Interviewer: The target is a type II toxin-antitoxin system RelE/ParE family toxin from Flavobacterium: MEVIWTEKAEKTYSKNYEYLVENWSLTIAEKFDEEVLKTIDIISKNPHLGLYNRDFDFSSILVVKQITLFYTVVGGKILLLLFHDNRQKEVKDLF

The starting nanobody, numbered sequentially along its chain, is: QVQLVETGGGLVQAGGSLRLSCAASGNTSDIRRMGWYRQAPGKQRELVAAILDSGITNYADSVQGRFTISRDNAKNAVYLQMNSLTPEDTAVYFCNAKPKFGYSPSEKRNYWGQGTQVTVSS

Here is the predicted structure of the unmutated complex.
């Protein structure tokens, strides 16, 4: 299934990636990037694996403990909505 | 597709300085991160410094305070100012660029230059 990045998804991904580069290490930021790619691959093959919220018509899935991806399925495509910070920011909580 | 060309390497005495340059061409509006890695003979390639399109930087501990990375978005270029050089800094220095996410499995995640030799003599 085709995956489309919204502007908000790109901005929120970038904010999380930039935080890791600035405050931790490039190694940790690259590991987060790998988990993002794995998660997108999983939902591209199984879009129903996320937790569906019928009130707002989106699904959510954990990328790492601290970061949740929100997405929806529109016209047979996956639309990435945002990467949300879950309020726990310690490195051990990302892995 | 991005092509990277390094310049500025050479031979310098310990305590000296060099400035490396890397020019990027092609689809450069999609570059999230540029940076420098180095590889000494018999060693693995290691990060030296990285700079994001936002201006955020990251340095290896061994170069912190001696090296400065900068980026010129108008020229699509990245620079590494290397001060207080020691023989342990002797290596081939590689320019690296990481694009923003692509939508295709075949899209490259990293682009590399051919490298420029830096040799620091005693």
């Amino acid at each position: 299934m085709e995956v489309i990045w919204t502007e908000k998804a790109e901005k929120t991904y970038s904010k999380n990636y930039e935080y890791l580069v600035e405050n931790w290490s490039l190694t940790i930021a690259e590991k987060f990037d790998e988990e993002v790619l794995k998660t997108i691959d999983i939902i591209s093959k199984n879009p129903h694996l996320g937790l569906y919220n019928r009130d707002f018509d989106f699904s959510s899935i954990l990328v790492v403990k601290q970061i949740t991806l929100f997405y929806t399925v529109v016209g047979g495509k996956i639309l990435l909505l945002l990467f949300h910070d879950n309020r726990q920011k310690e490195v051990k909580d990302l892995f | 597709q991005v092509q990277l060309v390094e310049t500025g390497g050479g031979l310098v005495q310990a305590g000296g300085s060099l400035r490396l340059s890397c020019a990027a061409s092609g689809n450069t509006s999609d570059i999230r991160r540029m940076g420098w890695y180095r590889q000494a003979p018999g060693k693995q390639r290691e990060l030296v410094a990285a700079i994001l399109d936002s201006g955020i930087t990251n340095y290896a501990d061994s170069v912190q305070g001696r090296f400065t990375i900068s980026r010129d978005n108008a020229k699509n270029a990245v620079y590494l100012q290397m001060n207080s050089l020691t023989p342990e800094d002797t290596a081939v220095y590689f320019c690296n660029a990481k694009p923003k996410f692509g939508y295709s499995p075949s899209e490259k995640r990293n682009y590399w230059g051919q490298g420029t030799q830096v040799t620091v003599s005693s």

Designer: All structures and outcomes here are computed rather than measured, and real binding may differ.

Interviewer: What does R33N+I56N do to the nanobody?

Designer: The predicted effect is negative. R33 in CDR1 forms a salt bridge with target E30, hydrogen-bonds to Y17 and touches L26, while I56 in CDR2 rests against target E18, V21 and E22. Asparagine supplies neither the charge nor the nonpolar surface, and the variant has no reliable placement. Either swap could be responsible.

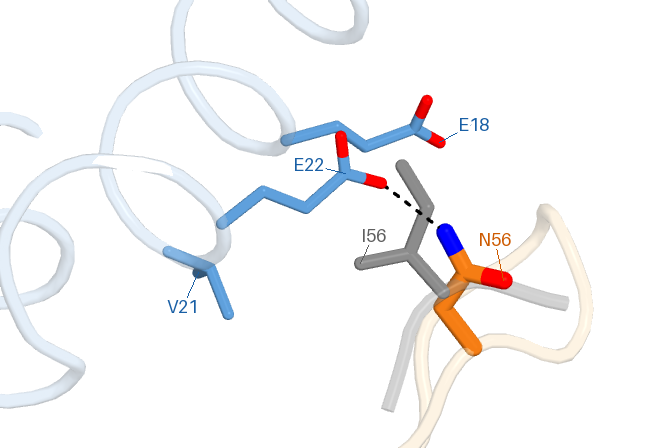
I56N beside target E18, V21 and E22, with the old side chain gray, the new one orange and target residues blue. Each close-up shows one of several predicted models, with close polar atoms joined by dashes; the discussion ignores those that don't recur across predictions.

Interviewer: And L52I+D53Q, in CDR2?

Designer: It scores below the incumbent, still the starting design, and its position is uncertain. Glutamine should ease the repulsion between D53 and target E18. However, L52 fits against target Y17, E18 and V21, and isoleucine's earlier branching may spoil that fit.

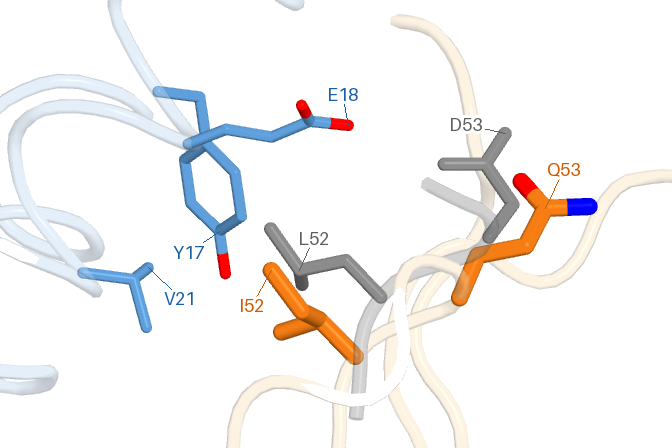
L52I+D53Q near target Y17, E18 and V21.

Interviewer: How about I56T+Y103F?

Designer: That is a predicted loss, with no dependable pose. Threonine offers target V21 less hydrocarbon than isoleucine does. In CDR3, phenylalanine keeps the ring that Y103 lays against target W5 but drops its hydroxyl. Their effects can't be separated.

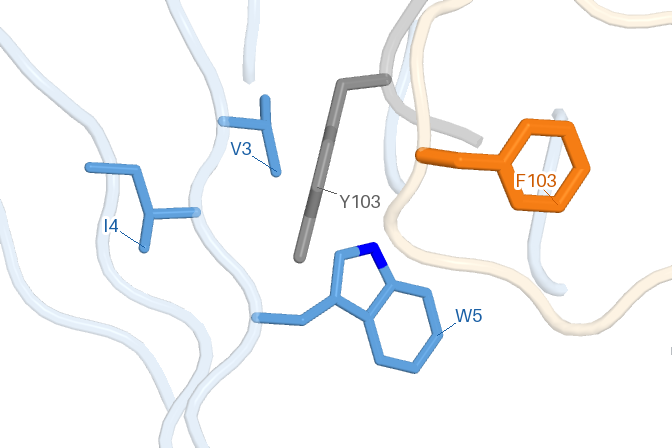
Y103F near target V3, I4 and W5.

Interviewer: What about S54H alone?

Designer: It is computed to be unfavorable. S54 in CDR2 only grazes target E18, yet histidine there leaves the docking unresolved. That faint contact doesn't explain the result.

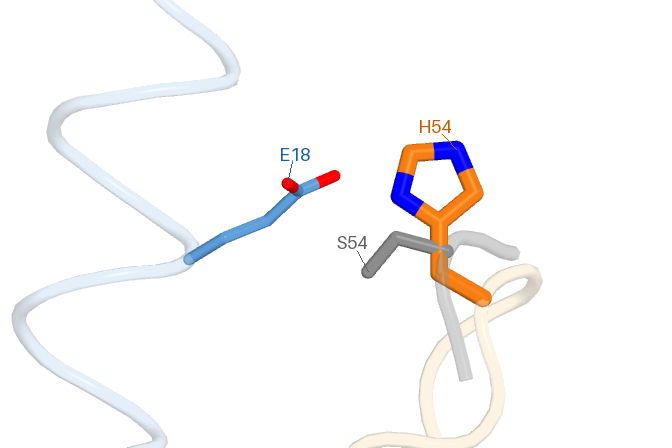
S54H beside target E18.

Interviewer: What happens with R32Y, in CDR1?

Designer: It scores about level, so the incumbent stays. R32 makes a salt bridge with target E10, hydrogen-bonds to S14 and lies against Y13 and Y17. Tyrosine keeps the Y17 contact and hydrogen-bonds to target E18 instead. Elsewhere, binder F101 picks up target E10, while binder K98 loses its bridge to target E30. A positive charge at 32 appears dispensable.

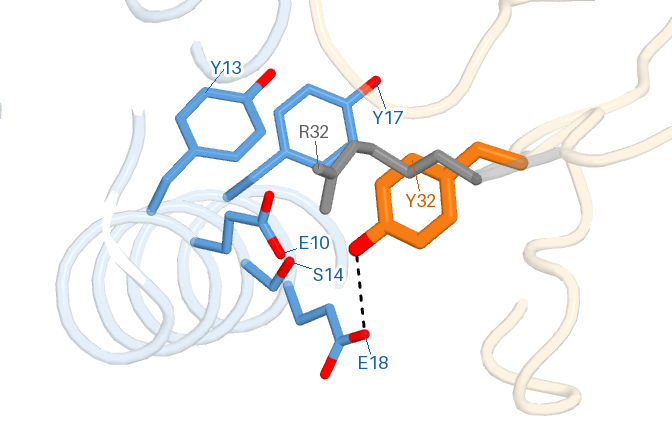
R32Y with target E10, Y13, S14, Y17 and E18.

Interviewer: And R33Y+N58T+Y103F?

Designer: The trio scores below the incumbent and can't be placed with confidence. It gives up R33's bridge to target E30, alters the CDR2 asparagine that hydrogen-bonds to the backbone of target V21, and trims the ring beside target W5. No one swap can be blamed.

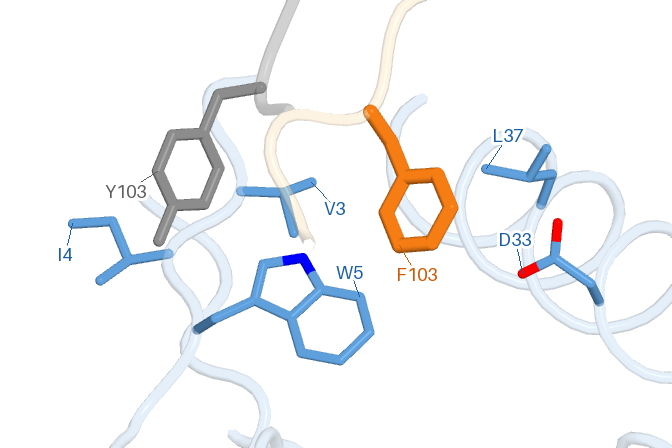
Y103F amid target V3, I4, W5, D33 and L37.

Interviewer: What comes of R32E+R33T+F101R?

Designer: A predicted loss, without a trustworthy pose. Both CDR1 salt bridges are given up, and glutamate could repel target E10. F101 in CDR3 normally nestles among target W5, Y13, V36 and L37, a hydrophobic patch that probably suits a charged arginine poorly.

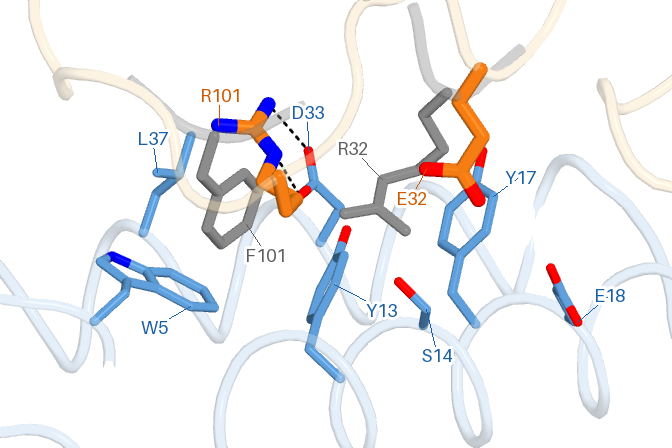
F101R and R32E with target W5, Y13, S14, Y17, E18, D33 and L37.

Interviewer: How does R33L+S54G fare?

Designer: Its predicted effect is negative, and the arrangement of the complex is unclear. Leucine can't reproduce R33's polar bonds to target Y17 and E30, and glycine may loosen CDR2 near target E18. Either could matter.

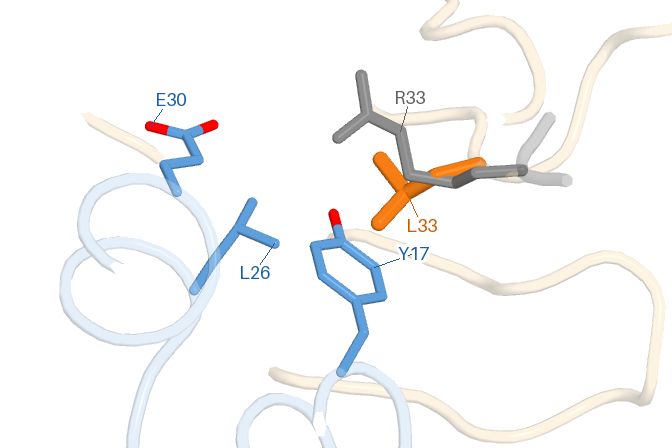
R33L near target Y17, L26 and E30.

Interviewer: What about S54L+F101Y+Y103D?

Designer: It scores far below the incumbent, with no credible docking. The swaps add bulk near target E18, bring a hydroxyl to F101's hydrophobic patch, and replace the ring against target W5 with a charge. Burying polar groups may be costly, though nothing isolates that here.

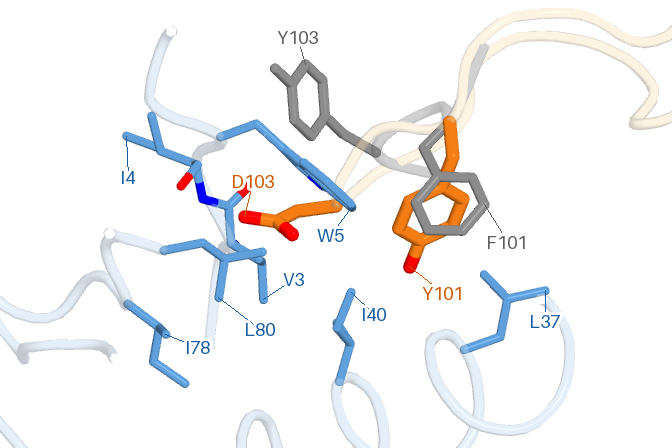
F101Y+Y103D with target V3, I4, W5, L37, I40, I78 and L80.

Interviewer: And R32H+S54N+K98Y?

Designer: This is computed to be unfavorable, and no pose is convincing. Besides altering the contacts with target E10 and E18, it removes K98, the CDR3 lysine that bridges to target E30 and D33. Leaving those acids with less positive charge nearby is one possible cause.

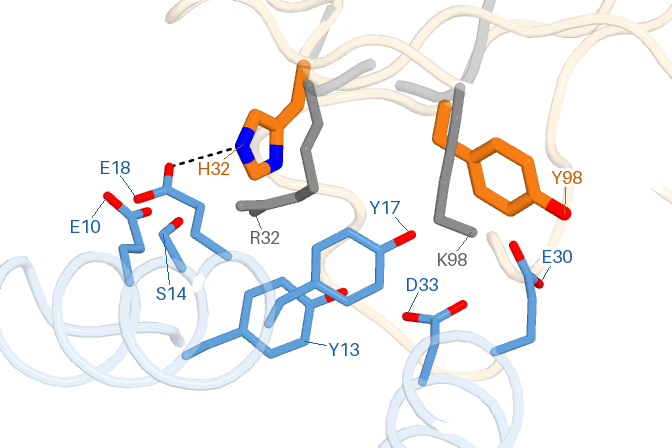
R32H and K98Y with target E10, Y13, S14, Y17, E18, E30 and D33.

Interviewer: What does S54A do?

Designer: It gives a predicted loss and an uncertain placement. Alanine merely removes the hydroxyl near target E18, so bulk can't be the whole problem at this position. Serine may help shape CDR2, but that is an inference.

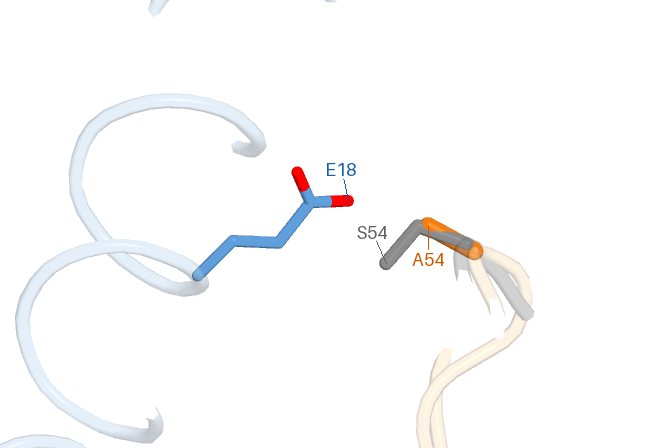
S54A beside target E18.

Interviewer: And R32V?

Designer: It scores below the incumbent, with the docking in doubt. Tyrosine is tolerated here, so lost charge is an unlikely explanation by itself. Valine probably lacks the reach and hydrogen bonding to engage the target helix around Y13 and Y17.

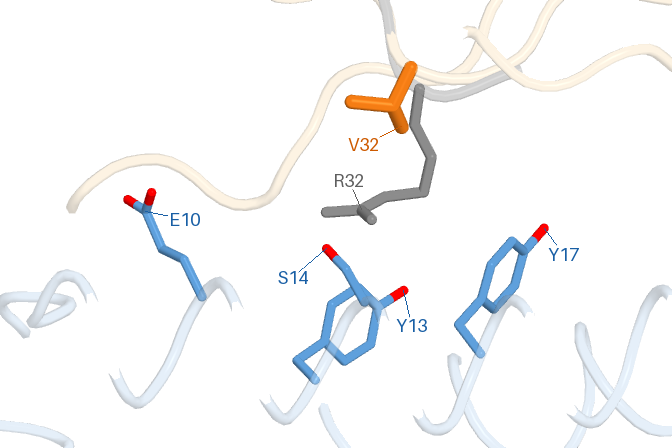
R32V near target E10, Y13, S14 and Y17.

Interviewer: How does Y103T turn out?

Designer: It is a predicted gain and becomes the incumbent. Where tyrosine leans on target W5, threonine contacts target V3, and the backbone of binder G102 now hydrogen-bonds to W5. Binder F101 also gains contact with target E10, and K98 with target D33. A compact, uncharged side chain may let CDR3 settle against the target's strand.

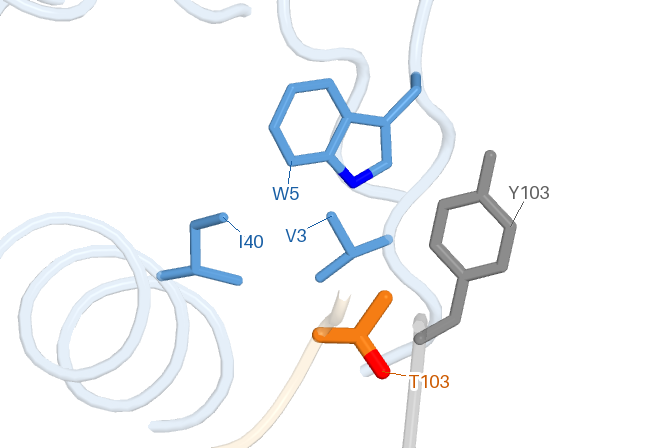
Y103T with target V3, W5 and I40.

Interviewer: On that background, what about R32Q+P99R?

Designer: The predicted effect is positive, and both swaps carry forward. In the incumbent, R32 touches target Y13 and Y17 and hydrogen-bonds to S14. Glutamine keeps the Y17 contact and hydrogen-bonds to Y13, while binder K98 loses some packing against target D33. Neither proline nor arginine at 99 contacts the target consistently. That swap might act through CDR3's shape, so the credit stays with the pair.

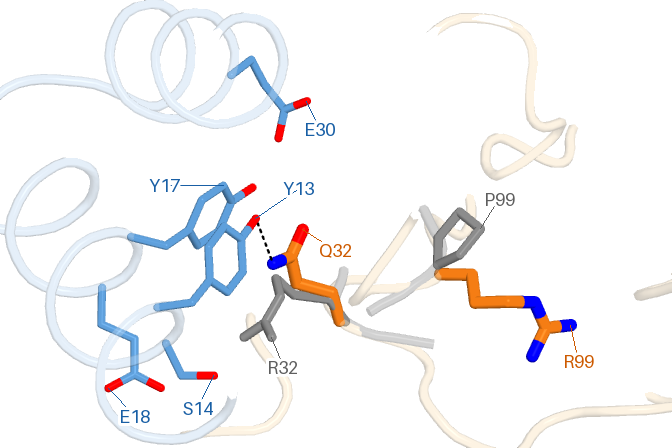
R32Q+P99R with target Y13, S14, Y17, E18 and E30.

Interviewer: What does G102L do?

Designer: It scores below the new incumbent. Leucine lies against target W5, but the backbone hydrogen bond to that residue disappears. Binder T103 also loses target V3, and binder P105 loses target L37 and K38. In this setting, the added bulk seems to displace the loop.

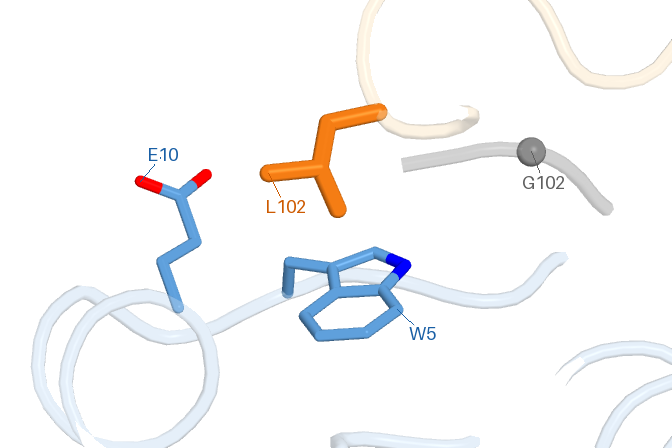
G102L near target W5 and E10.

Interviewer: And R33V by itself?

Designer: The predicted effect is neutral, and the incumbent stands. Arginine's hydrogen bond to target Y17 and salt bridge to E30 give way to glancing contacts. Binder Q32 gains packing against target Y13, while P105 loses target K38. So arginine at 33 isn't essential on this background.

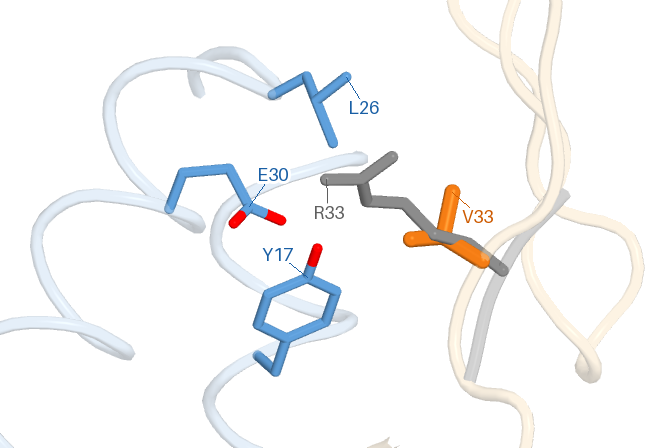
R33V near target Y17, L26 and E30.

Interviewer: What about D30N+R33V+G102L?

Designer: Together they are computed to be favorable and form the new incumbent. L102 now keeps the backbone hydrogen bond to target W5 and rests on target L37. V33 sits against target Y17, and binder R109 takes on R33's old role, hydrogen-bonding to Y17 and bridging to target E30. Binder I56 gains contact with target V21, while K98 loses both salt bridges and P105 leaves target L37.

Binder position 30, in CDR1, has no lasting target contact as aspartate or asparagine. Valine may make room for R109, but the gain belongs to the combination, since neither R33V nor G102L helps alone.

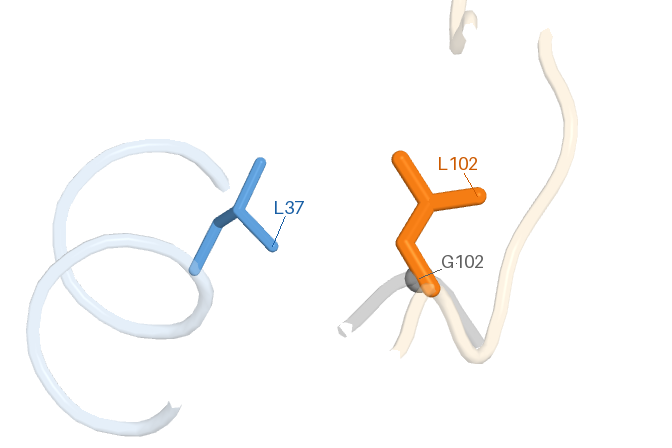
G102L beside target L37.

Interviewer: What is the result of S54P?

Designer: A large predicted loss, with no reliable pose. The incumbent's S54 sits against target E18. Proline removes both the hydroxyl and the backbone NH and restricts the loop's geometry, which fits the idea that serine supports CDR2's shape.

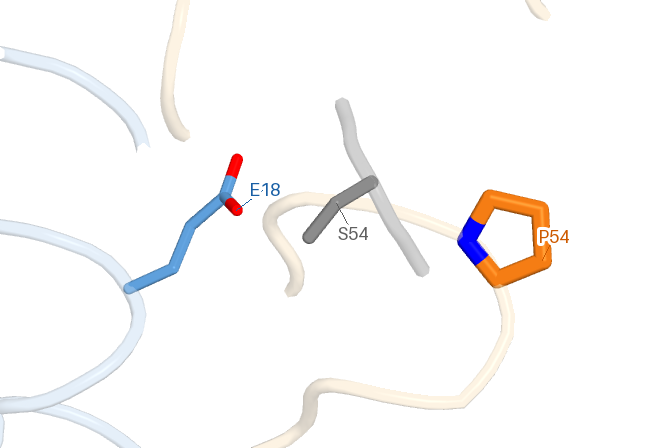
S54P beside target E18.

Interviewer: And F101W+S104K?

Designer: The pair scores far below the incumbent. Tryptophan still touches target W5 and E10 but loses F101's contact with Y13 and its backbone hydrogen bond to W5. S104 brushes target L37, whereas lysine finds no steady partner.

The binder's S54, T103 and P105 also lose target E18, V3 and D41, respectively. New contacts from binder K98 to target E30, K100 to Y13 and R109 to L37 evidently don't compensate. The larger ring may unseat CDR3, though lysine could contribute.

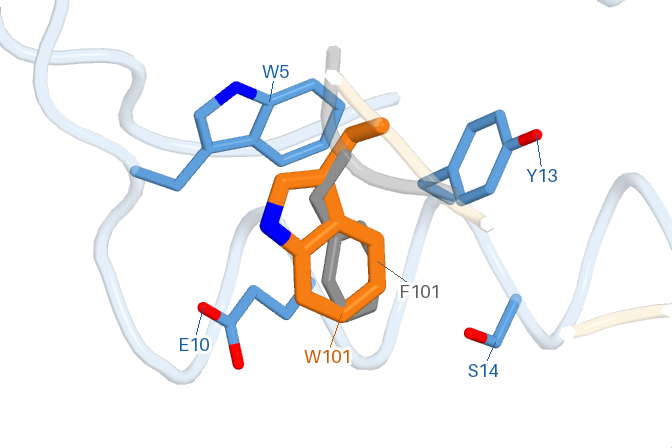
F101W with target W5, E10, Y13 and S14.

Interviewer: Which design is best overall?

Designer: The one carrying D30N+R32Q+R33V+P99R+G102L+Y103T. It scores far above the start and has a confidently predicted interface: QVQLVETGGGLVQAGGSLRLSCAASGNTSNIQVMGWYRQAPGKQRELVAAILDSGITNYADSVQGRFTISRDNAKNAVYLQMNSLTPEDTAVYFCNAKRKFLTSPSEKRNYWGQGTQVTVSS

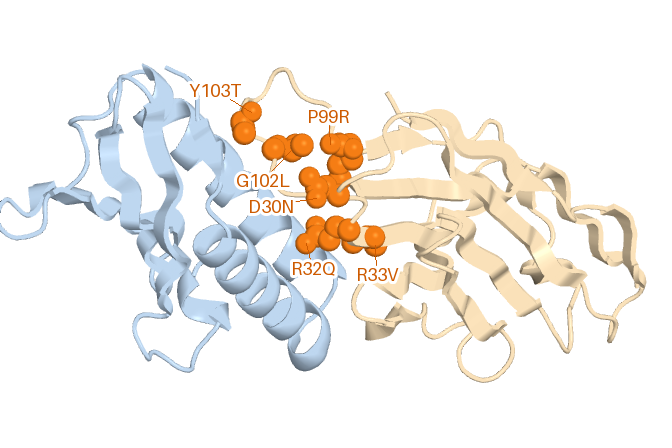
The final complex, with the target pale blue, the binder pale orange and side chains that differ from the start as orange spheres.

Interviewer: What does this target want from a binder?

Designer: The predictions favor a CDR3 that hydrogen-bonds to target W5 through the backbone at 101 and 102. Phenylalanine at 101 covers target W5, E10 and Y13, and a compact threonine at 103 meets target V3. Leucine at 102 reaches target L37, but is favored only alongside D30N+R33V. The target's acidic E30 and D33 have a positive partner in every well-placed leading design, here binder R109.

Along the target's Y13 to E22 helix, the predictions favor a side chain with reach and hydrogen bonding at binder position 32, such as glutamine, and accept valine at 33. They favor keeping the hydrophobic L52 and I56 against target V21, and framework L47 against target L26.

They argue against replacing binder S54 or putting valine at 32. Larger or charged residues at 101 and aspartate at 103 also look risky, though they appear only in combinations. Above all, the predictions favor judging a swap in context, because its effect can change with the swaps around it.